# Fitting a nanobody to a bacterial MoaD/ThiS family protein

An aspartate on a helix of the target, a bacterial MoaD/ThiS family protein, presented its negative charge to the starting nanobody, which met it with hydroxyl groups and an arginine.

Target sequence: MITIDLKLFVTLSKYLPEDGGCLEIQKGTTVENLILDFGIPLDLVKLIFINGKKEDLGYQLDHNDRVGLFPPVGGG

Starting nanobody sequence: EVQLLESGGGEVQPGGSLRLSCAASGFTISDTGMSWYRQAPGKQREWVSTINIFGSPLYAESVKGRFTISRDNAKNTLYLQMSSLRAEDTAVYYCATTYAPDGSPPKGGLRRYWGQGTLVTVKP

Predicted starting complex, target first:
């Protein structure tokens, strides 16, 4: 198991009871796995930042990663 | 206290069907996302399906079109209807919450709850 700090921004925040938090996840989990595990449709996640750097769905999460997920801009 | 109890596992022939149940207590299942995972011998636990708080299902590619996740809010129970079963579906199946629905851990320490698992064996 590894621990990450997850923040969901704008419309994505409704998939968590708070704006984020520390989560225990299985080693080897990708960003895509994480999004799907929360039941978030993949097309609602436009930007992925890990430790301040833009990454993609295939990024394998590491212990203590800071993860920020952002929805598409506009439309609302 | 939060508890998840899986049932419905068993032996089935290839192509057969099973319905797994996960009875939840200590929280309302519609207040969180609920997931099914499975772990075959010698493998890592893998994600199978999630039903989010809005009731929308998501599936792993390996089970799409064969498995259906659902919930019955009146019974506080999560289901996984499995059809067209194959040998590779043999595993212990677990239900889990996406996060701690009542905030029992401190606010920066969201935790998942897991059931004990139910064994599904698809005969060769």
């Amino acid at each position: 198991m590894i621990t990450i700090d997850l923040k969901l921004f704008v419309t994505l925040s409704k998939y968590l009871p708070e704006d984020g938090g520390c989560l225990e996840i299985q080693k080897g989990t990708t960003v895509e796995n994480l999004i799907l595990d929360f039941g978030i449709p993949l097309d609602l996640v436009k930007l992925i930042f890990i430790n301040g750097k833009k990454e993609d769905l295939g990024y394998q999460l590491d212990h203590n990663d800071r993860v920020g997920l952002f929805p598409p801009v506009g439309g609302g | 206290e939060v508890q998840l109890l899986e049932s419905g596992g068993g032996e089935v022939q290839p192509g057969g069907s099973l319905r797994l149940s996960c009875a939840a207590s200590g929280f309302t299942i519609s207040d969180t996302g609920m997931s099914w995972y499975r772990q075959a011998p010698g493998k890592q636990r893998e994600w199978v399906s999630t039903i989010n708080i809005f009731g929308s299902p998501l599936y792993a590619e390996s089970v799409k079109g064969r498995f259906t996740i659902s919930r019955d809010n009146a019974k506080n129970t999560l289901y996984l209807q499995m059809s067209s079963l194959r040998a590779e579906d043999t595993a212990v199946y677990y239900c889990a919450t996406t996060y701690a629905p009542d905030g029992s851990p401190p606010k920066g320490g969201l935790r998942r709850y897991w059931g004990q698992g139910t064994l599904v064996t698809v005969k060769p």

That aspartate was target Asp37, with residues numbered sequentially along each chain rather than by an antibody scheme. Nearby, the binder's CDR2 loop lay against target Tyr15 and Gly39, while CDR3 reached target Phe38 and the strand containing Cys22.

All structures and outcomes here came from computational prediction, and none was measured in an experiment. Each step changed the binder and compared it with the reference, the best design up to that point.

## Step 1: Thr98 to Val

Changing Thr98 to Val in CDR3 was predicted to make little difference. Valine gave up threonine's hydrogen bond to the backbone of target Asp37 but rested against Asp37 and Phe38, suggesting that the hydroxyl was dispensable. Threonine stayed.

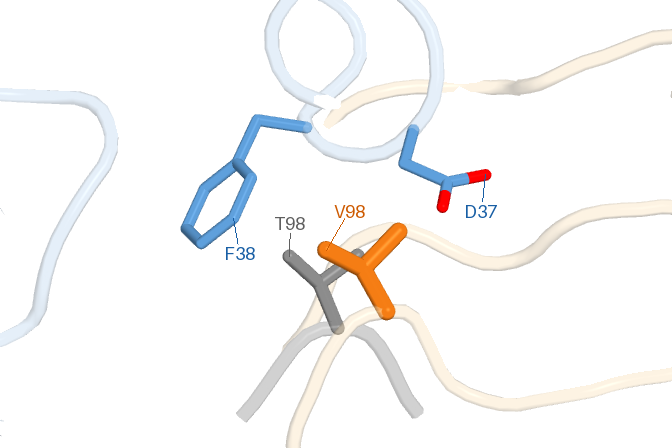
Thr98 to Val beside target Asp37 and Phe38, with the old side chain gray, the new one orange and target residues blue. Only one of the repeated predictions is pictured each time, with dashes for its possible hydrogen bonds; a bond that most other predictions lack is treated as absent in the text.

## Step 2: Asn52 to Met and Phe54 to Ile

Together, Asn52 to Met and Phe54 to Ile in CDR2 were expected to hurt. Asparagine had touched target Tyr15 and hydrogen-bonded to the Gly39 backbone, while phenylalanine lay against Lys14 and Tyr15. The variant could not be placed reliably. Losing the amide, the aromatic ring or both may have been responsible.

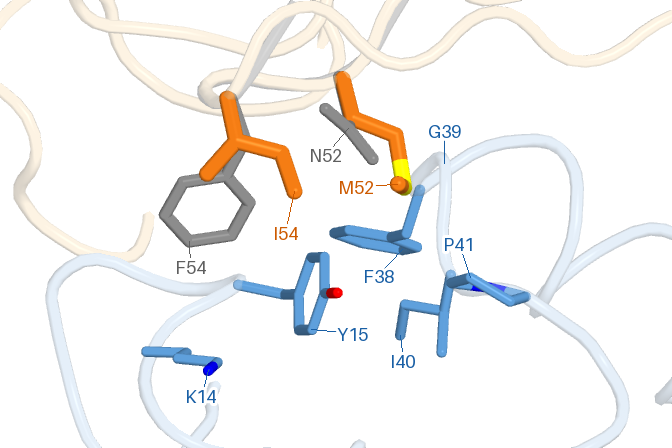
Asn52 to Met and Phe54 to Ile, overlaid on the reference pose near target Lys14, Tyr15 and Gly39.

## Step 3: Tyr99 to Trp

Tyr99 to Trp in CDR3 left predicted stability about the same and was not kept. The larger ring still met target Pro17 and Phe38 but no longer Leu16, and binder Asn52 lost contact with target Tyr15.

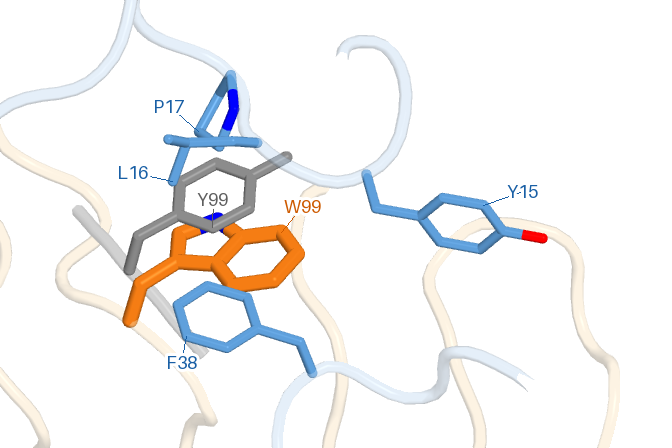
Tyr99 to Trp near target Tyr15, Leu16, Pro17 and Phe38.

## Step 4: Gly108 to Gln

Gly108 to Gln in CDR3 was expected neither to help nor to hurt. Glycine's backbone hydrogen bond with target Cys22 gave way to a glancing contact with Glu18, so that particular bond appeared expendable. The reference kept glycine.

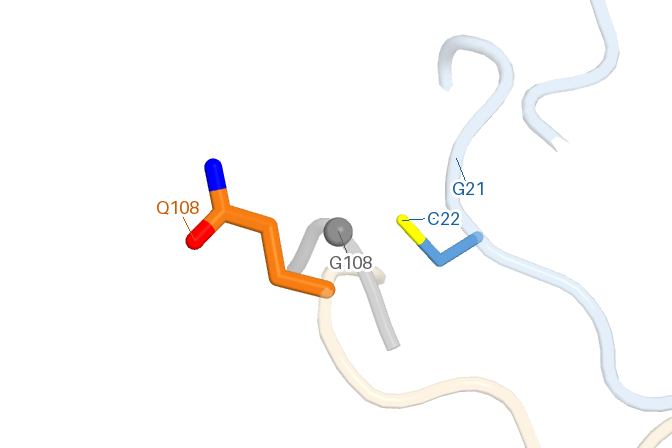
Gly108 to Gln beside target Gly21 and Cys22.

## Step 5: Leu110 to Pro

Leu110 to Pro in CDR3 was predicted to destabilize the complex. Leucine's backbone had hydrogen-bonded to that of target Cys22, and the variant had no dependable binding geometry. Proline lacks an amide hydrogen and restricts the backbone, which could have prevented pairing with the target strand.

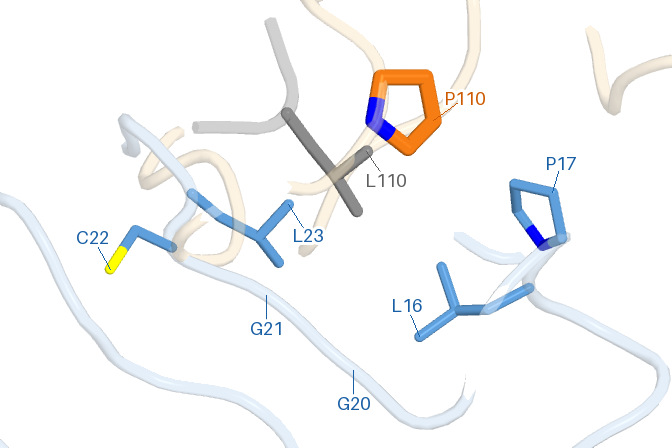
Leu110 to Pro, overlaid on the reference pose near target Leu16, Cys22 and Leu23.

## Step 6: Leu110 to Ser

Changing Leu110 to Ser was also expected to hurt, and the binder's placement was again uncertain. Serine can form the same backbone bond that leucine made with target Cys22, so side-chain bulk or hydrophobicity probably mattered here too.

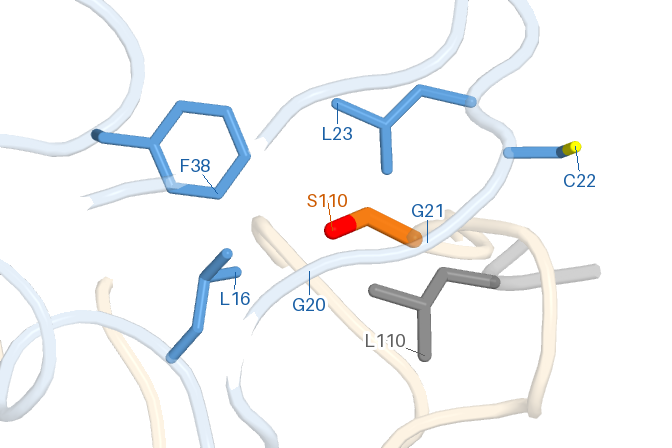
Leu110 to Ser, overlaid on the reference pose near target Leu16, Cys22 and Phe38.

## Step 7: Leu58 to Arg

With Leu58 to Arg in CDR2, the complex was predicted to be less stable. Leucine had nestled against target Leu36, Gly39 and Ile40. The variant's contacts could not be trusted, but a charged side chain plausibly suited this nonpolar patch poorly.

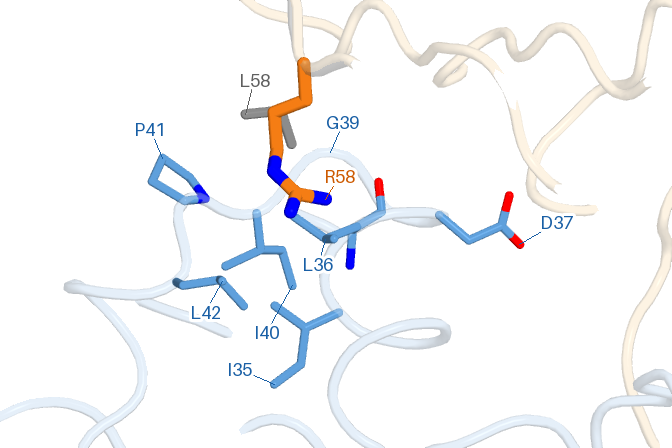
Leu58 to Arg, overlaid on the reference pose near target Leu36, Gly39 and Ile40.

## Step 8: Lys107 to Ser

Lys107 to Ser in CDR3 was expected to hurt. Lysine had made no consistent contact with the target, and no reliable arrangement emerged for the variant, so the contacts did not explain this result.

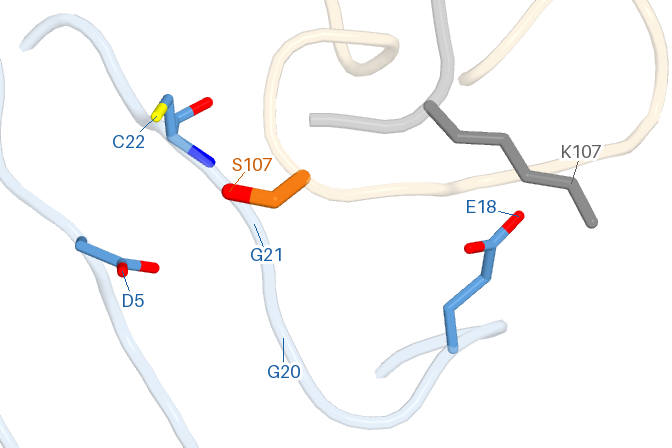
Lys107 to Ser, overlaid on the reference pose near target Asp5, Glu18 and Cys22.

## Step 9: Leu110 to Trp

Leu110 to Trp was predicted to be roughly neutral. Tryptophan preserved the backbone bond with target Cys22 and added contact with Pro17. Its tolerance, unlike that of proline or serine, suggested a preference for a large side chain on a backbone free to pair. The starting design remained the reference.

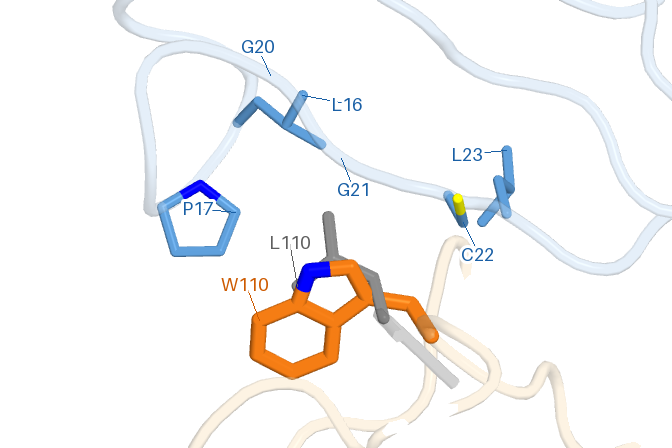
Leu110 to Trp near target Leu16, Pro17 and Cys22.

## Step 10: Gly109 to Thr

Gly109 to Thr in CDR3 was predicted to stabilize the complex. Glycine had only grazed target Cys22, whereas threonine leaned on Glu24. Binder Leu110 gained a backbone hydrogen bond with target Glu24, and binder Ile53 met target Tyr15. Threonine favors extended backbones, which may have aligned the loop with the target strand. This variant became the reference.

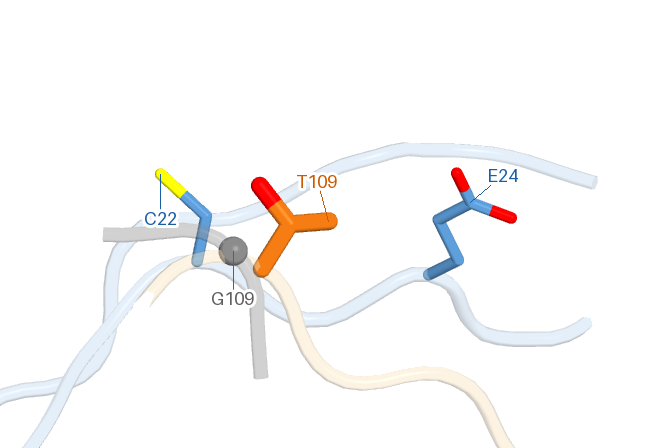
Gly109 to Thr beside target Cys22 and Glu24.

## Step 11: Gly33 to Ala

In CDR1, Gly33 to Ala was expected to help and was carried forward. Glycine had no lasting target contact, but alanine reached target Phe38. Its methyl group probably filled a small gap beside the ring.

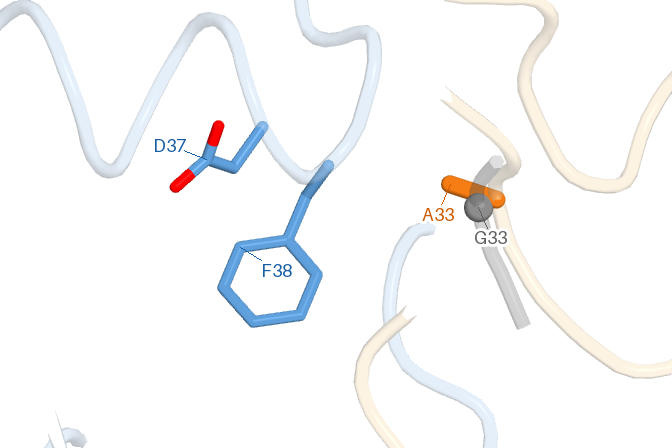
Gly33 to Ala beside target Asp37 and Phe38.

## Step 12: Arg112 to Ile

Changing Arg112 to Ile in CDR3 was predicted to destabilize the complex. Arginine had formed a salt bridge with target Asp37, while the shorter, uncharged isoleucine merely brushed Met1, Glu24 and Asp37. Losing the charge pair was the likely cost.

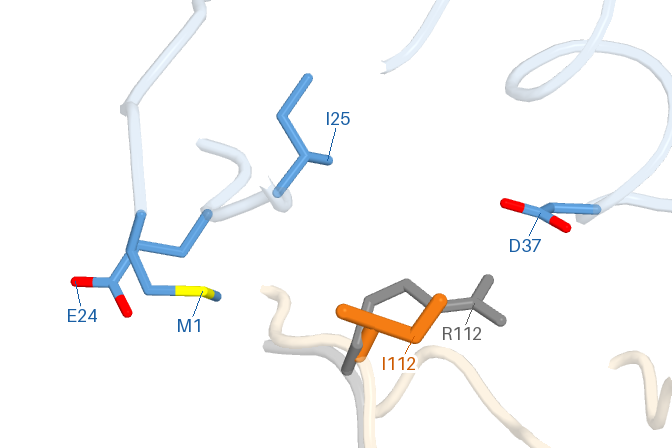
Arg112 to Ile near target Met1, Glu24 and Asp37.

## Step 13: Pro105 to Tyr and Leu110 to Tyr

Pro105 to Tyr and Leu110 to Tyr, both in CDR3, were jointly expected to help. Position 105 lost its contact with target Glu18 and found no steady replacement. Tyr110 retained leucine's backbone bonds with target Cys22 and Glu24 and its contact with Leu23, and also reached Leu16. That added packing offered a plausible explanation, although neither change was tested alone. Both entered the reference.

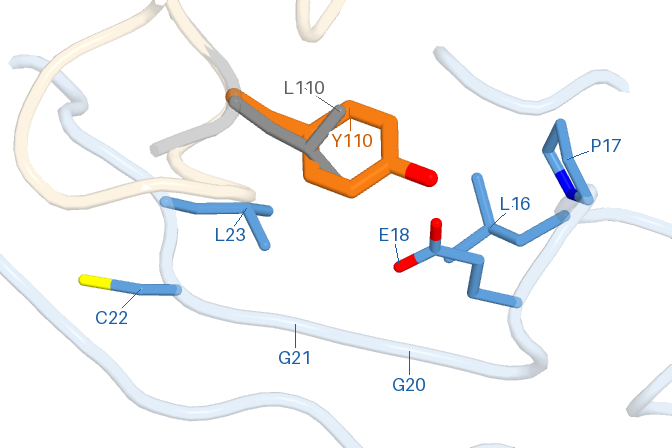
Leu110 to Tyr near target Leu16, Cys22 and Leu23.

## Step 14: Thr98 to Tyr

For Thr98 to Tyr, the prediction was a more stable complex. In the current reference, threonine touched only target Phe38. Tyrosine spanned target Ile25, Leu34, Asp37 and Phe38, apparently filling a largely hydrophobic space between strand and helix that valine had not crossed. The change was kept.

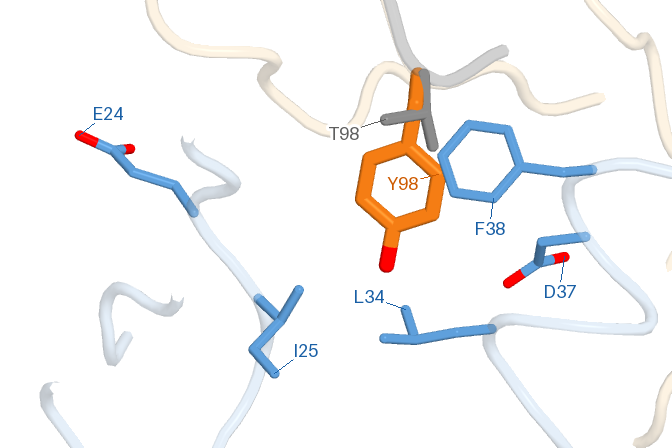
Thr98 to Tyr among target Ile25, Leu34, Asp37 and Phe38.

## Step 15: Arg111 to Lys

Arg111 to Lys in CDR3 had little predicted effect. Lysine lost arginine's salt bridge with target Glu24 but still lay against that residue. A long, positive side chain may have sufficed without the direct bridge. Arginine stayed.

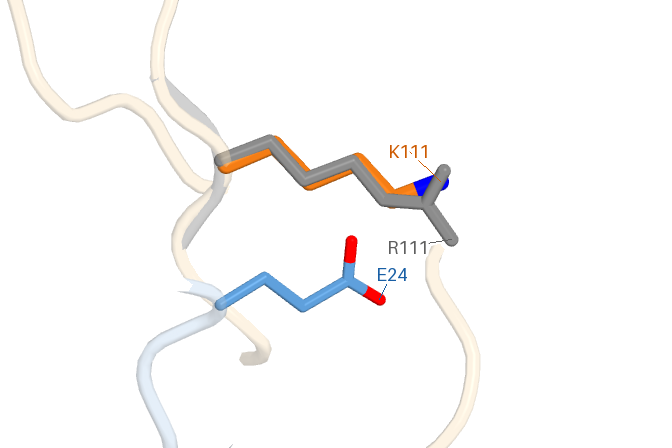
Arg111 to Lys beside target Glu24.

## Step 16: Tyr98 to Ile

Tyr98 to Ile was expected to hurt. Isoleucine maintained contact with target Asp37 and Phe38 but fell short of Ile25 and Leu34, as valine had. Hydrophobicity alone therefore seemed no substitute for the reach of tyrosine.

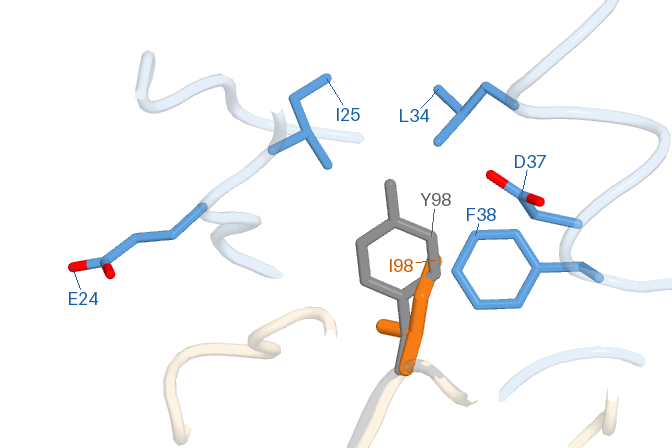
Tyr98 to Ile among target Ile25, Leu34, Asp37 and Phe38.

## Step 17: Tyr98 to Thr and Arg112 to Glu

Combining Tyr98 to Thr with Arg112 to Glu was predicted to destabilize the complex severely. The binder adopted a different pose, in which neither position held a steady target contact. The pair removed the ring's packing and replaced the salt-bridge partner of target Asp37 with a like charge. Both losses probably contributed, but their shares could not be separated.

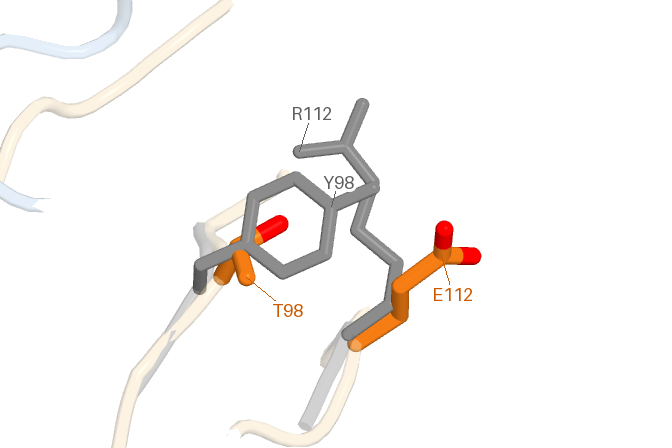
Tyr98 to Thr and Arg112 to Glu, with the reference binder overlaid on the variant's pose and no target residue near enough to draw.

## Step 18: Ser35 to Arg

Ser35 to Arg in CDR1 was expected to hurt greatly. Serine by now scarcely touched target Asp37, whereas arginine formed a salt bridge with it and a hydrogen bond to its backbone. Binder Tyr110 also gained contact with target Pro17. However, binder Tyr37 and Tyr98 stopped packing against target Asp37, and Tyr98 lost target Leu34. The bulky arginine seemingly displaced contacts worth more than those it added.

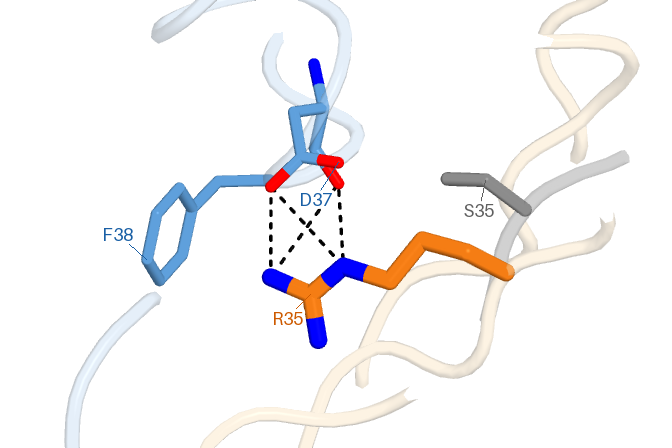
Ser35 to Arg beside target Asp37 and Phe38.

## Step 19: Tyr110 to Asp

Tyr110 to Asp brought a large predicted loss of stability. Tyrosine had covered target Leu16 and Leu23 while its backbone paired with Cys22 and Glu24. The variant's position on the target was unresolved, but a short, charged side chain was probably a poor match for those leucines.

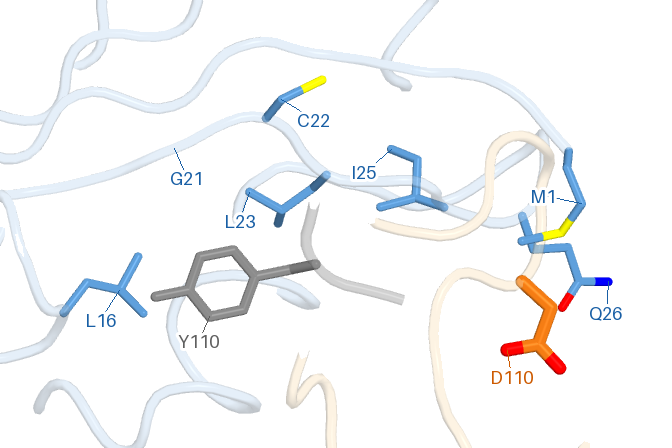
Tyr110 to Asp, overlaid on the reference pose near target Leu16, Cys22 and Leu23.

## The best design and what the predictions favored

The best design was the reference set in step 14, predicted to form a far more stable complex than the start. It carried Gly33 to Ala, Thr98 to Tyr, Pro105 to Tyr, Gly109 to Thr and Leu110 to Tyr.

Final sequence: EVQLLESGGGEVQPGGSLRLSCAASGFTISDTAMSWYRQAPGKQREWVSTINIFGSPLYAESVKGRFTISRDNAKNTLYLQMSSLRAEDTAVYYCATYYAPDGSYPKGTYRRYWGQGTLVTVKP

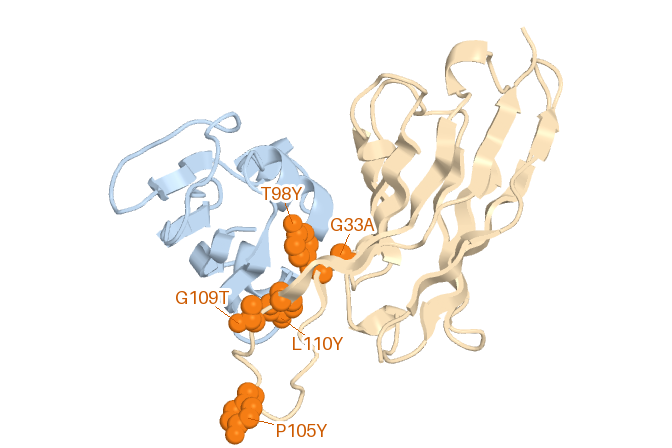
The whole final complex, with the target pale blue, the binder pale orange and side chains that differ from the start as orange spheres.

At the target helix, the predictions favored a positive partner for Asp37, supplied by binder Arg112, and close packing around target Phe38. A small methyl group served at binder position 33, while position 98 did best with an aromatic side chain long enough to reach target Ile25 and Leu34.

Along the target strand, they favored backbone pairing with Cys22 and Glu24, supported by threonine at binder position 109 and a large hydrophobic or aromatic residue at 110. Either arginine or lysine served at 111. In CDR2, they favored keeping the Asn52 and Phe54 pair beside target Tyr15, and nonpolar Leu58 against target Gly39 and Ile40.

The binder changes they disfavored were proline, serine or aspartate at 110, a smaller side chain at 98, loss of the positive charge at 112, arginine at 58 and, for unclear reasons, serine at 107. They also weighed heavily against arginine at 35, where an extra salt bridge to target Asp37 came at the expense of the surrounding packing.